Engineer: The target is a bacterial DUF1874 domain-containing protein: MTIYISNAFSLSMVPERAIIRTRPVNLPAIARKLGNPVSIVGHADTAAVFSAILGIPIANNRVSISLIPTDTLYVGQLTGGRLPEGATSLPEGFEIRWILVTIEEGK

The starting minibinder is: SEEEEEFLVFKHKGSKLALVIYPEKKSIFVNEVGEEFPFPKPPYDLKEIEEVLEELRKDIKEYKDNPEFVEFLKEMVEAIEKEVL

The predicted pose of the binder on its target:
Amino acid sequence: MTIYISNAFSLSMVPERAIIRTRPVNLPAIARKLGNPVSIVGHADTAAVFSAILGIPIANNRVSISLIPTDTLYVGQLTGGRLPEGATSLPEGFEIRWILVTIEEGK
Amino acid sequence: SEEEEEFLVFKHKGSKLALVIYPEKKSIFVNEVGEEFPFPKPPYDLKEIEEVLEELRKDIKEYKDNPEFVEFLKEMVEAIEKEVL
């Protein structure tokens, strides 16, 4: 069982036949209770902003993953534009949607 | 509502294409596997879905010389009929 935190989701992360479940989540409210989540956030500025919002260290760690049914993925969708270079906090006018993603293998 | 959503994924091994089905919304779309997945739902409705089905059935006949692709097209038709219609 692994808990991932990412800034994006793609179908490369799931089996060829999959059932995907998603729901909105208040990740900042529960982040300190996740234990040791694995970051797959691929940009330093995004990782720094996520760290500040979630109150836990989120590394810049661009890796490919394959989810299995026991895994959990939290996706932070940034809206409002492109983060300024070197950003370490969420600028005014930017929002993050936090989405819980879980999977099952399909037939 | 704004609670849990469920969708089904059918990836095609021979291409970067995947069929995505939202059964509760009666919606489908085709996604490229390596692209960022667009939350929320795809743009199709039932009328567009039936037109898509008709085009898929025509493609099955047209591409009969490519059996791997035809198998994927048939799986897409079956999945849409089972989950949406």

All structures and binding outcomes here are computed predictions, not measurements.

What does F to I at binder position 37 do?

Analyst: It ranks far worse, so F37 stays. In its loop, F37 makes a backbone hydrogen bond with target F9 and rests against F9 and L11. With isoleucine, the model cannot place the binder reliably, suggesting that this hydrophobic patch needs the broad aromatic ring.

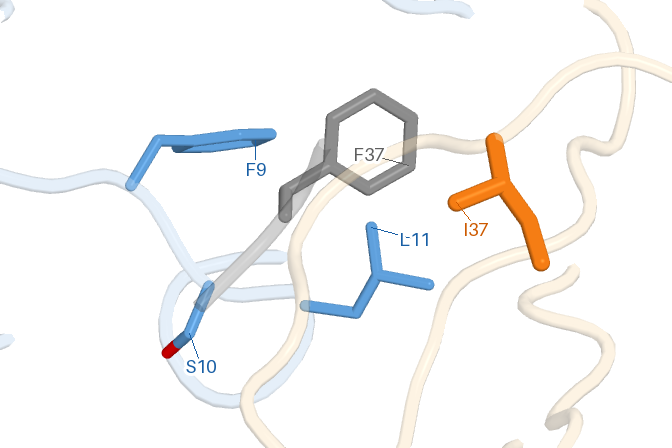
F to I at binder position 37, overlaid on the earlier pose near target F9, S10 and L11, with the old side chain gray, the new one orange and target residues blue. Throughout, dashed lines are the polar contacts of just the one model drawn; the text follows the consensus of the predictions, so the two can differ.

Engineer: And E to W at position 2?

Analyst: The ranking hardly moves, and E2 is kept. This loop glutamate has no consistent partner, whereas tryptophan lies across target T22, R23, P24, R97 and I99. The extra contact brings no predicted benefit.

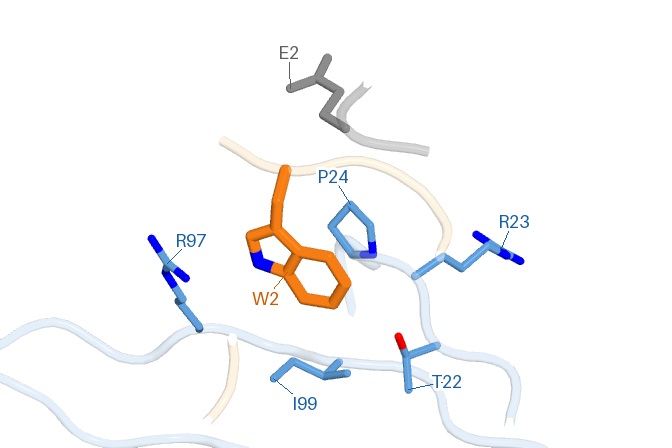
E to W at binder position 2, with target T22, R23, P24, R97 and I99.

Engineer: What about F to N at position 10 together with F to S at 37?

Analyst: By the model, that variant is far less likely to bind. F10, in the binder's first strand, leans on target R17, but asparagine only grazes E16 and R17. S37 just brushes target F9, losing the backbone bond and the L11 contact. Both replacements trade a ring for a small polar group, and their effects cannot be separated.

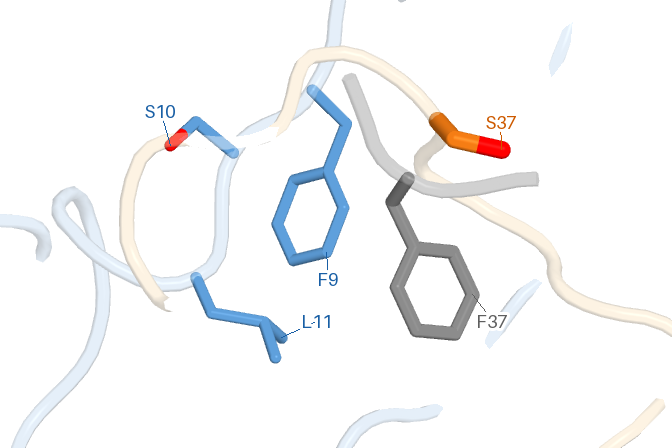
F to S at binder position 37, with target F9, S10 and L11.

Engineer: How does V to K at position 33 fare?

Analyst: Far worse than the starting design. V33, in a loop, nestles against target L11 and S12 and hydrogen-bonds to their backbone. Lysine leaves no dependable pose, perhaps because a long, charged side chain fits poorly where the backbones come so close.

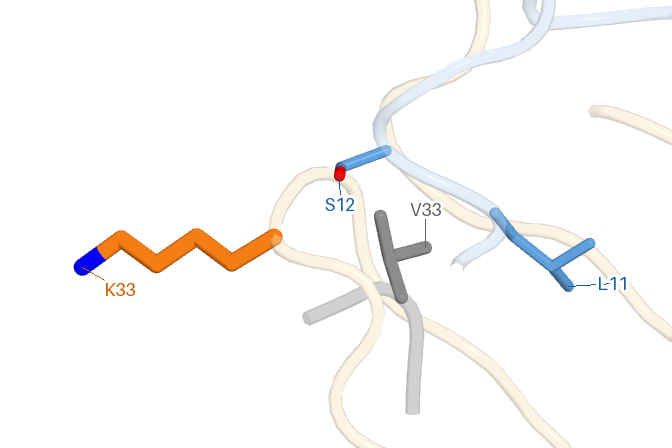
V to K at binder position 33, overlaid on the earlier pose near target L11 and S12.

Engineer: Suppose position 10 goes from F to E and position 33 from V to L?

Analyst: The pair ranks far worse. The position of the binder becomes uncertain, so neither F10's contact with target R17 nor V33's with L11 and S12 has a clear successor. Glutamate could in principle pair with arginine, and leucine stays hydrophobic, but either or both could be responsible.

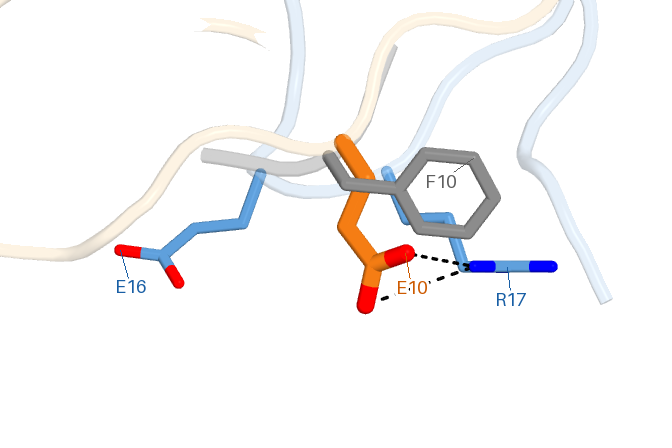
F to E at binder position 10, with target E16 and R17.

Engineer: What happens with E to F at position 4?

Analyst: It ranks better and becomes the best design so far. E4, in the loop before the first strand, touches only target R23, while phenylalanine spreads over R21, T22 and R23. A ring lying along arginine side chains may account for the gain. Elsewhere, binder V33 adds a backbone hydrogen bond to target S10 but loses side-chain contact with L11.

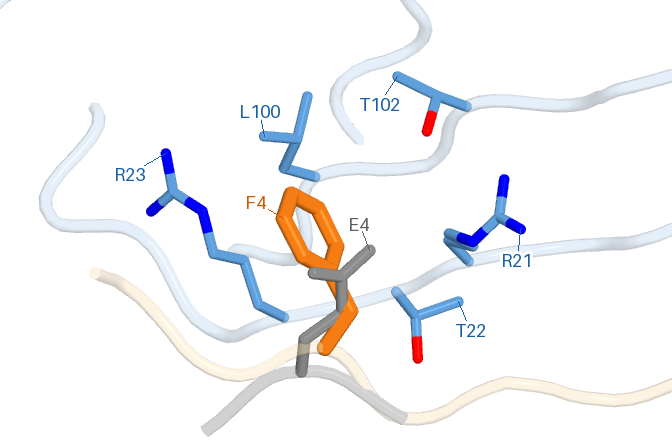
E to F at binder position 4, with target R21, T22, R23, L100 and T102.

Engineer: With F4 in place, what about K to Y at position 11?

Analyst: Predicted binding becomes far less likely. K11, just past the first strand, hydrogen-bonds to the backbone of target L11 and V14. Tyrosine keeps the links to E16 and R17 but loses those bonds, and binder V33 loses its bonds to S10 and S12. Lysine's flexible reach and amino group probably suit backbone carbonyls in a way a rigid ring cannot.

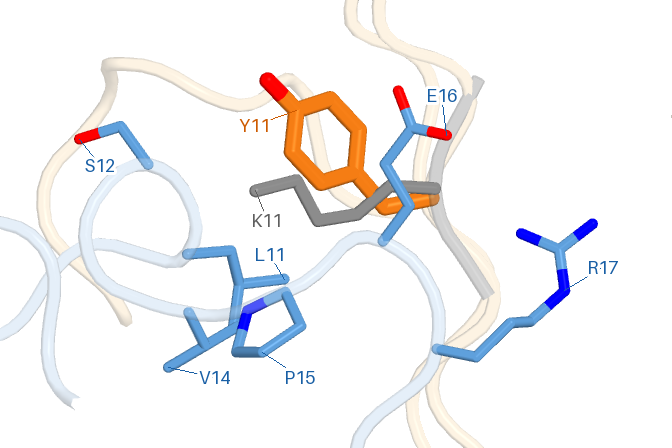
K to Y at binder position 11, with target L11, S12, V14, P15, E16 and R17.

Engineer: And F to M at position 39?

Analyst: That comes out about level, so F39 remains. From its loop, the ring touches target F9, T22 and I99. Methionine keeps F9 and I99, exchanges T22 for V75, and adds a backbone hydrogen bond to R97 beside the existing one to Q77. This patch seems to accept either large hydrophobic side chain.

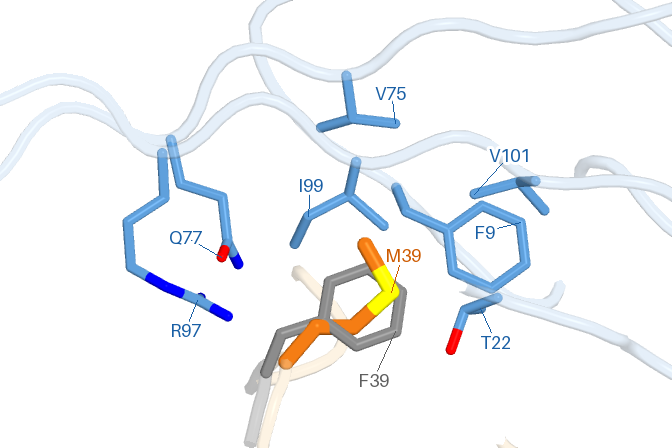
F to M at binder position 39, with target F9, T22, V75, Q77, R97, I99 and V101.

Engineer: What does F to V at position 72 give?

Analyst: A variant that ranks worse. F72 extends from the binder's second helix to target R17, which valine scarcely reaches, so it probably leaves the arginine less well supported. Binder V33 also loses its bond to target S10.

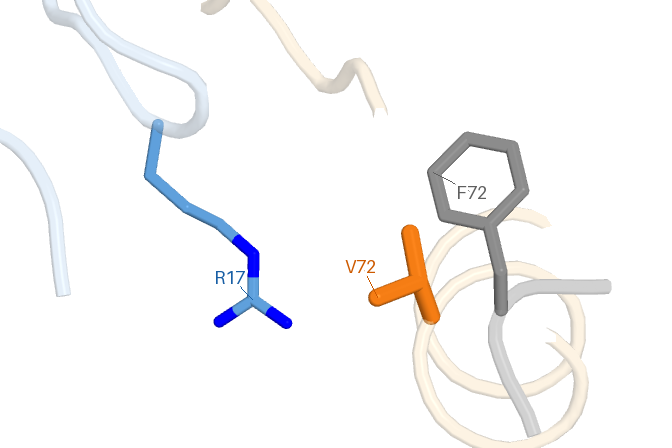
F to V at binder position 72, with target R17.

Engineer: How about E to N at position 5?

Analyst: The model finds it less likely to bind. Both residues make the same backbone hydrogen bond from the first strand to target T22, so local contacts do not explain the drop. Farther away, binder V33 again loses its bond to target S10.

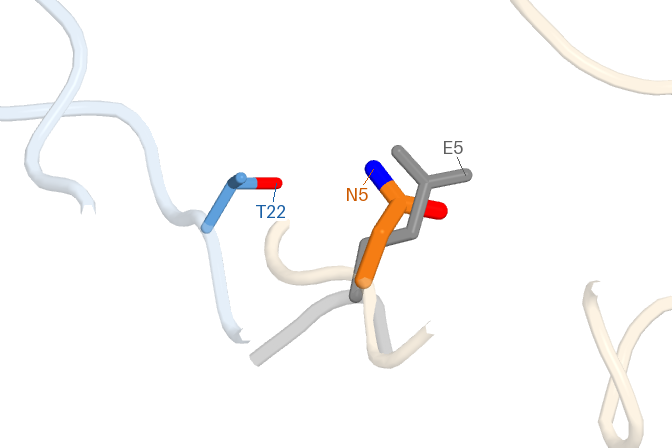
E to N at binder position 5, with target T22.

Engineer: And next door, E to L at position 6?

Analyst: Leucine ranks far worse. E6, on the same strand, lies against target I19 and R21 and forms a salt bridge with R21. The variant has no trustworthy pose. Leucine could suit I19 but cannot pair with a charge, which suggests the salt bridge matters.

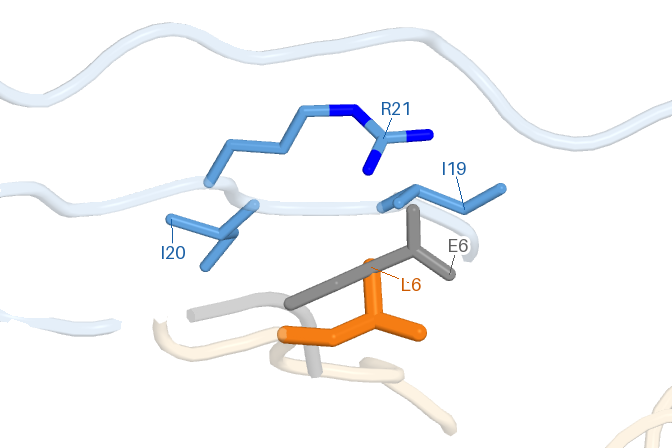
E to L at binder position 6, with target I19, I20 and R21.

Engineer: What comes of F to W at position 7?

Analyst: It falls far below the best design so far. Tryptophan keeps this strand position's backbone bond and side-chain contact with target I20, and even adds a hydrogen bond to T22, while binder V33 loses its bond to S10. These contacts hardly explain so large a loss, though the bigger ring may crowd the interface.

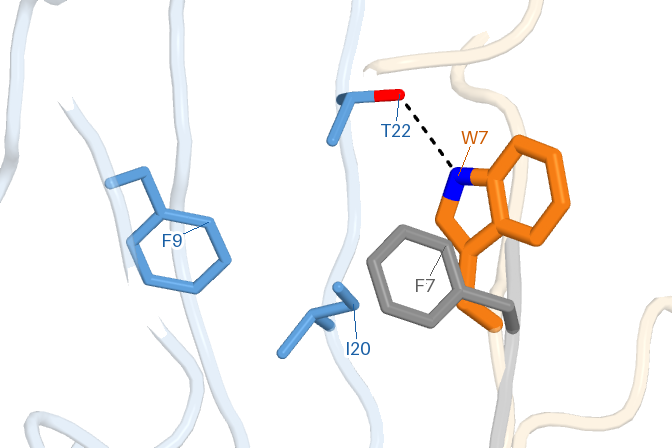
F to W at binder position 7, with target F9, I20 and T22.

Engineer: What about F to D at position 4 along with P to D at 40?

Analyst: Together they rank better, and both are carried forward. D4 touches only target R23, giving up the ring's contacts with R21 and T22. In the loop at 40, proline merely skims target R97, whereas aspartate forms a salt bridge with it. Binder E3 also gains contact with target P24, and binder K13 a backbone bond to E16. The new charge pair is a plausible cause, but neither replacement is tested alone.

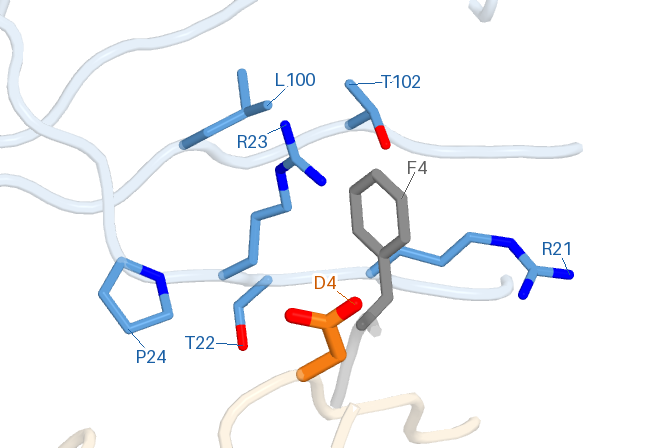
F to D at binder position 4, with target R21, T22, R23, P24, L100 and T102.

Engineer: On that design, how does F to V at position 37 do?

Analyst: It is far less likely to bind, by the model. Valine retains the backbone bond to target F9 and touches F9, S10 and L11, while binder K13 loses its bond to E16. Since isoleucine also fares badly, touching these residues is apparently not enough, and the ring's size and flat shape seem to count.

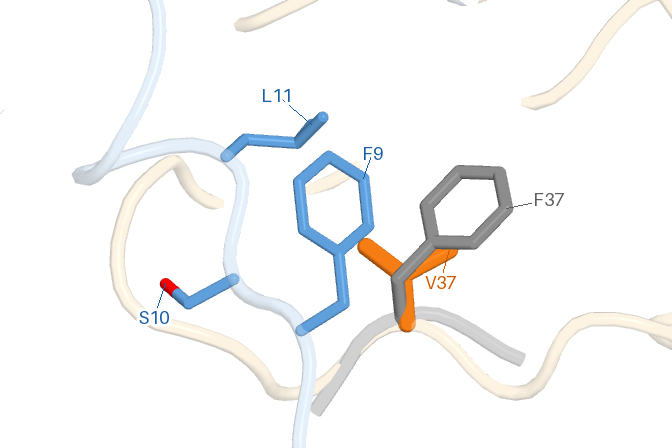
F to V at binder position 37, with target F9, S10 and L11.

Engineer: And N to H at position 31?

Analyst: Histidine ranks better, making this the best design so far. Both residues touch target L11 from the binder's third strand, but the ring may offer leucine a broader surface. Binder V33 regains side-chain contact and a backbone bond with target L11, while binder K11 loses its side-chain contact there.

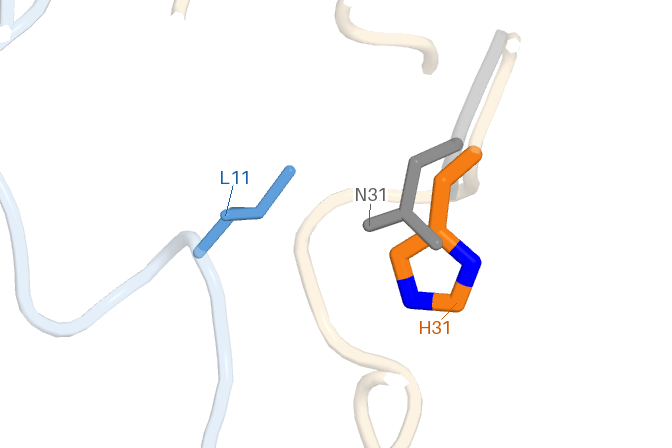
N to H at binder position 31, with target L11.

Engineer: What about E to G at position 3?

Analyst: There is no appreciable change in rank, and E3 stays. This loop glutamate rests on target P24, and glycine makes only glancing contact with T22 and P24, so the side chain appears dispensable.

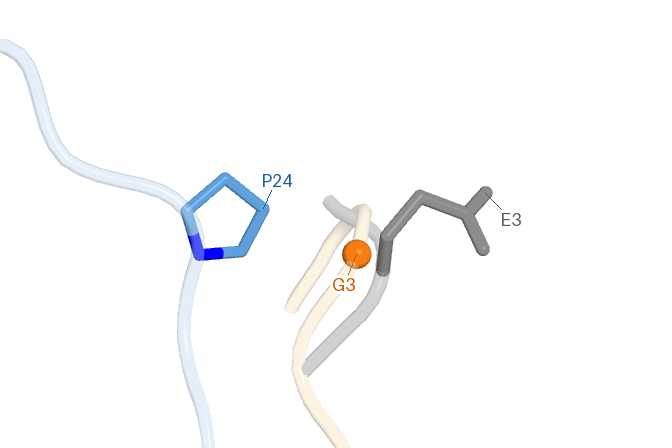
E to G at binder position 3, with target P24.

Engineer: And P to D at position 38?

Analyst: That ranks far worse. P38 has no regular target contact, while aspartate hydrogen-bonds to target Q77, and binder D4 gains a salt bridge with R23. However, binder V33 loses its bond to S10 and its side-chain contact with L11. Proline may hold the loop in a shape that presents F37 and F39 well.

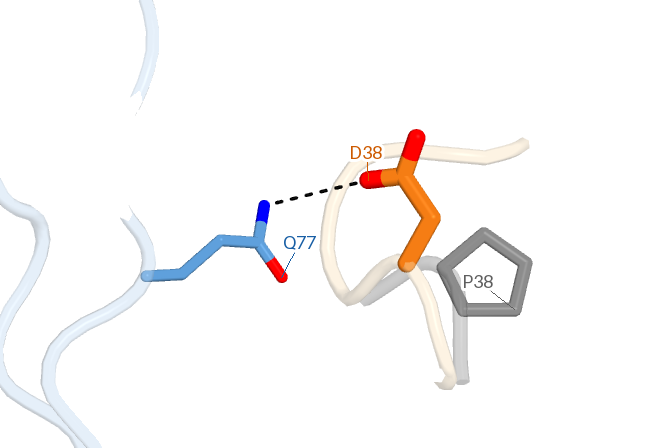
P to D at binder position 38, with target Q77.

Engineer: How does D to E at position 4 compare?

Analyst: It ranks about the same, so D4 is retained. The longer side chain touches target R21 instead of R23, and binder E3 loses contact with P24. Either acid seems acceptable beside these arginines.

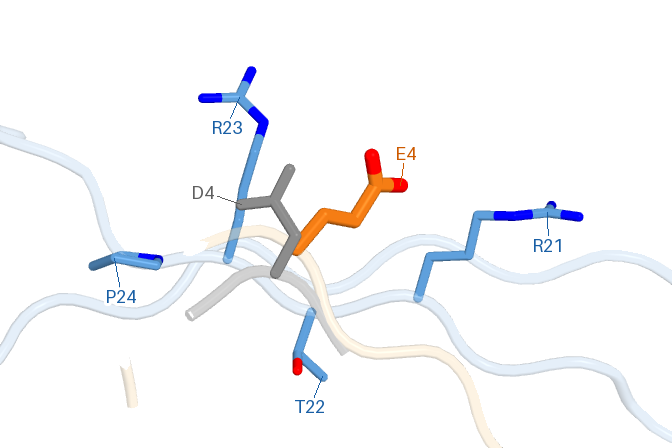
D to E at binder position 4, with target R21, T22, R23 and P24.

Engineer: Which design is best overall?

Analyst: The one with E to D at position 4, N to H at 31 and P to D at 40. It ranks far better than the start, with a confidently predicted interface. Its sequence is: SEEDEEFLVFKHKGSKLALVIYPEKKSIFVHEVGEEFPFDKPPYDLKEIEEVLEELRKDIKEYKDNPEFVEFLKEMVEAIEKEVL

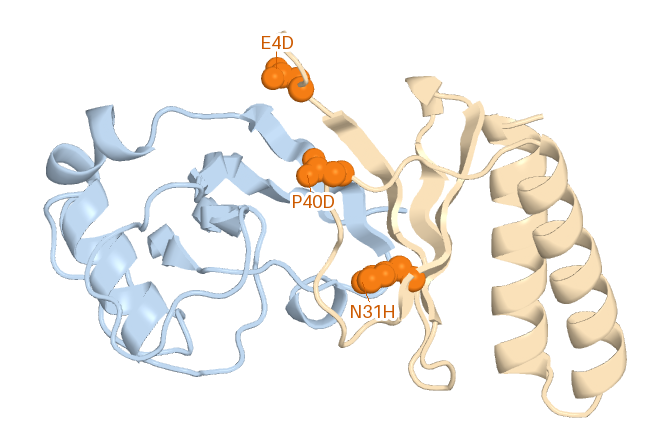
The final complex, with the target pale blue, the binder pale orange and side chains that differ from the start as orange spheres.

Engineer: So what does this target want from a binder?

Analyst: The predictions favor a strand that pairs backbone to backbone with target A18, I20 and T22, through binder V9, F7 and E5. They also favor E6 opposite target R21, and K11 reaching the backbone of target L11 and V14.

Around target F9 and L11, they prefer phenylalanine at binder 37, compact valine at 33 and histidine at 31, with proline at 38 and phenylalanine or methionine at 39. Target R17 is met by binder F72, F10 and E75, though only F72 is tested alone. Aspartate at 40 pairs with target R97, a likely but unisolated benefit. Binder positions 2 to 4 are more forgiving.

The predictions argue against smaller side chains at 37 or 72, lysine at 33, asparagine at 5, leucine at 6, tryptophan at 7, tyrosine at 11 and aspartate at 38. An added contact does not by itself improve predicted binding.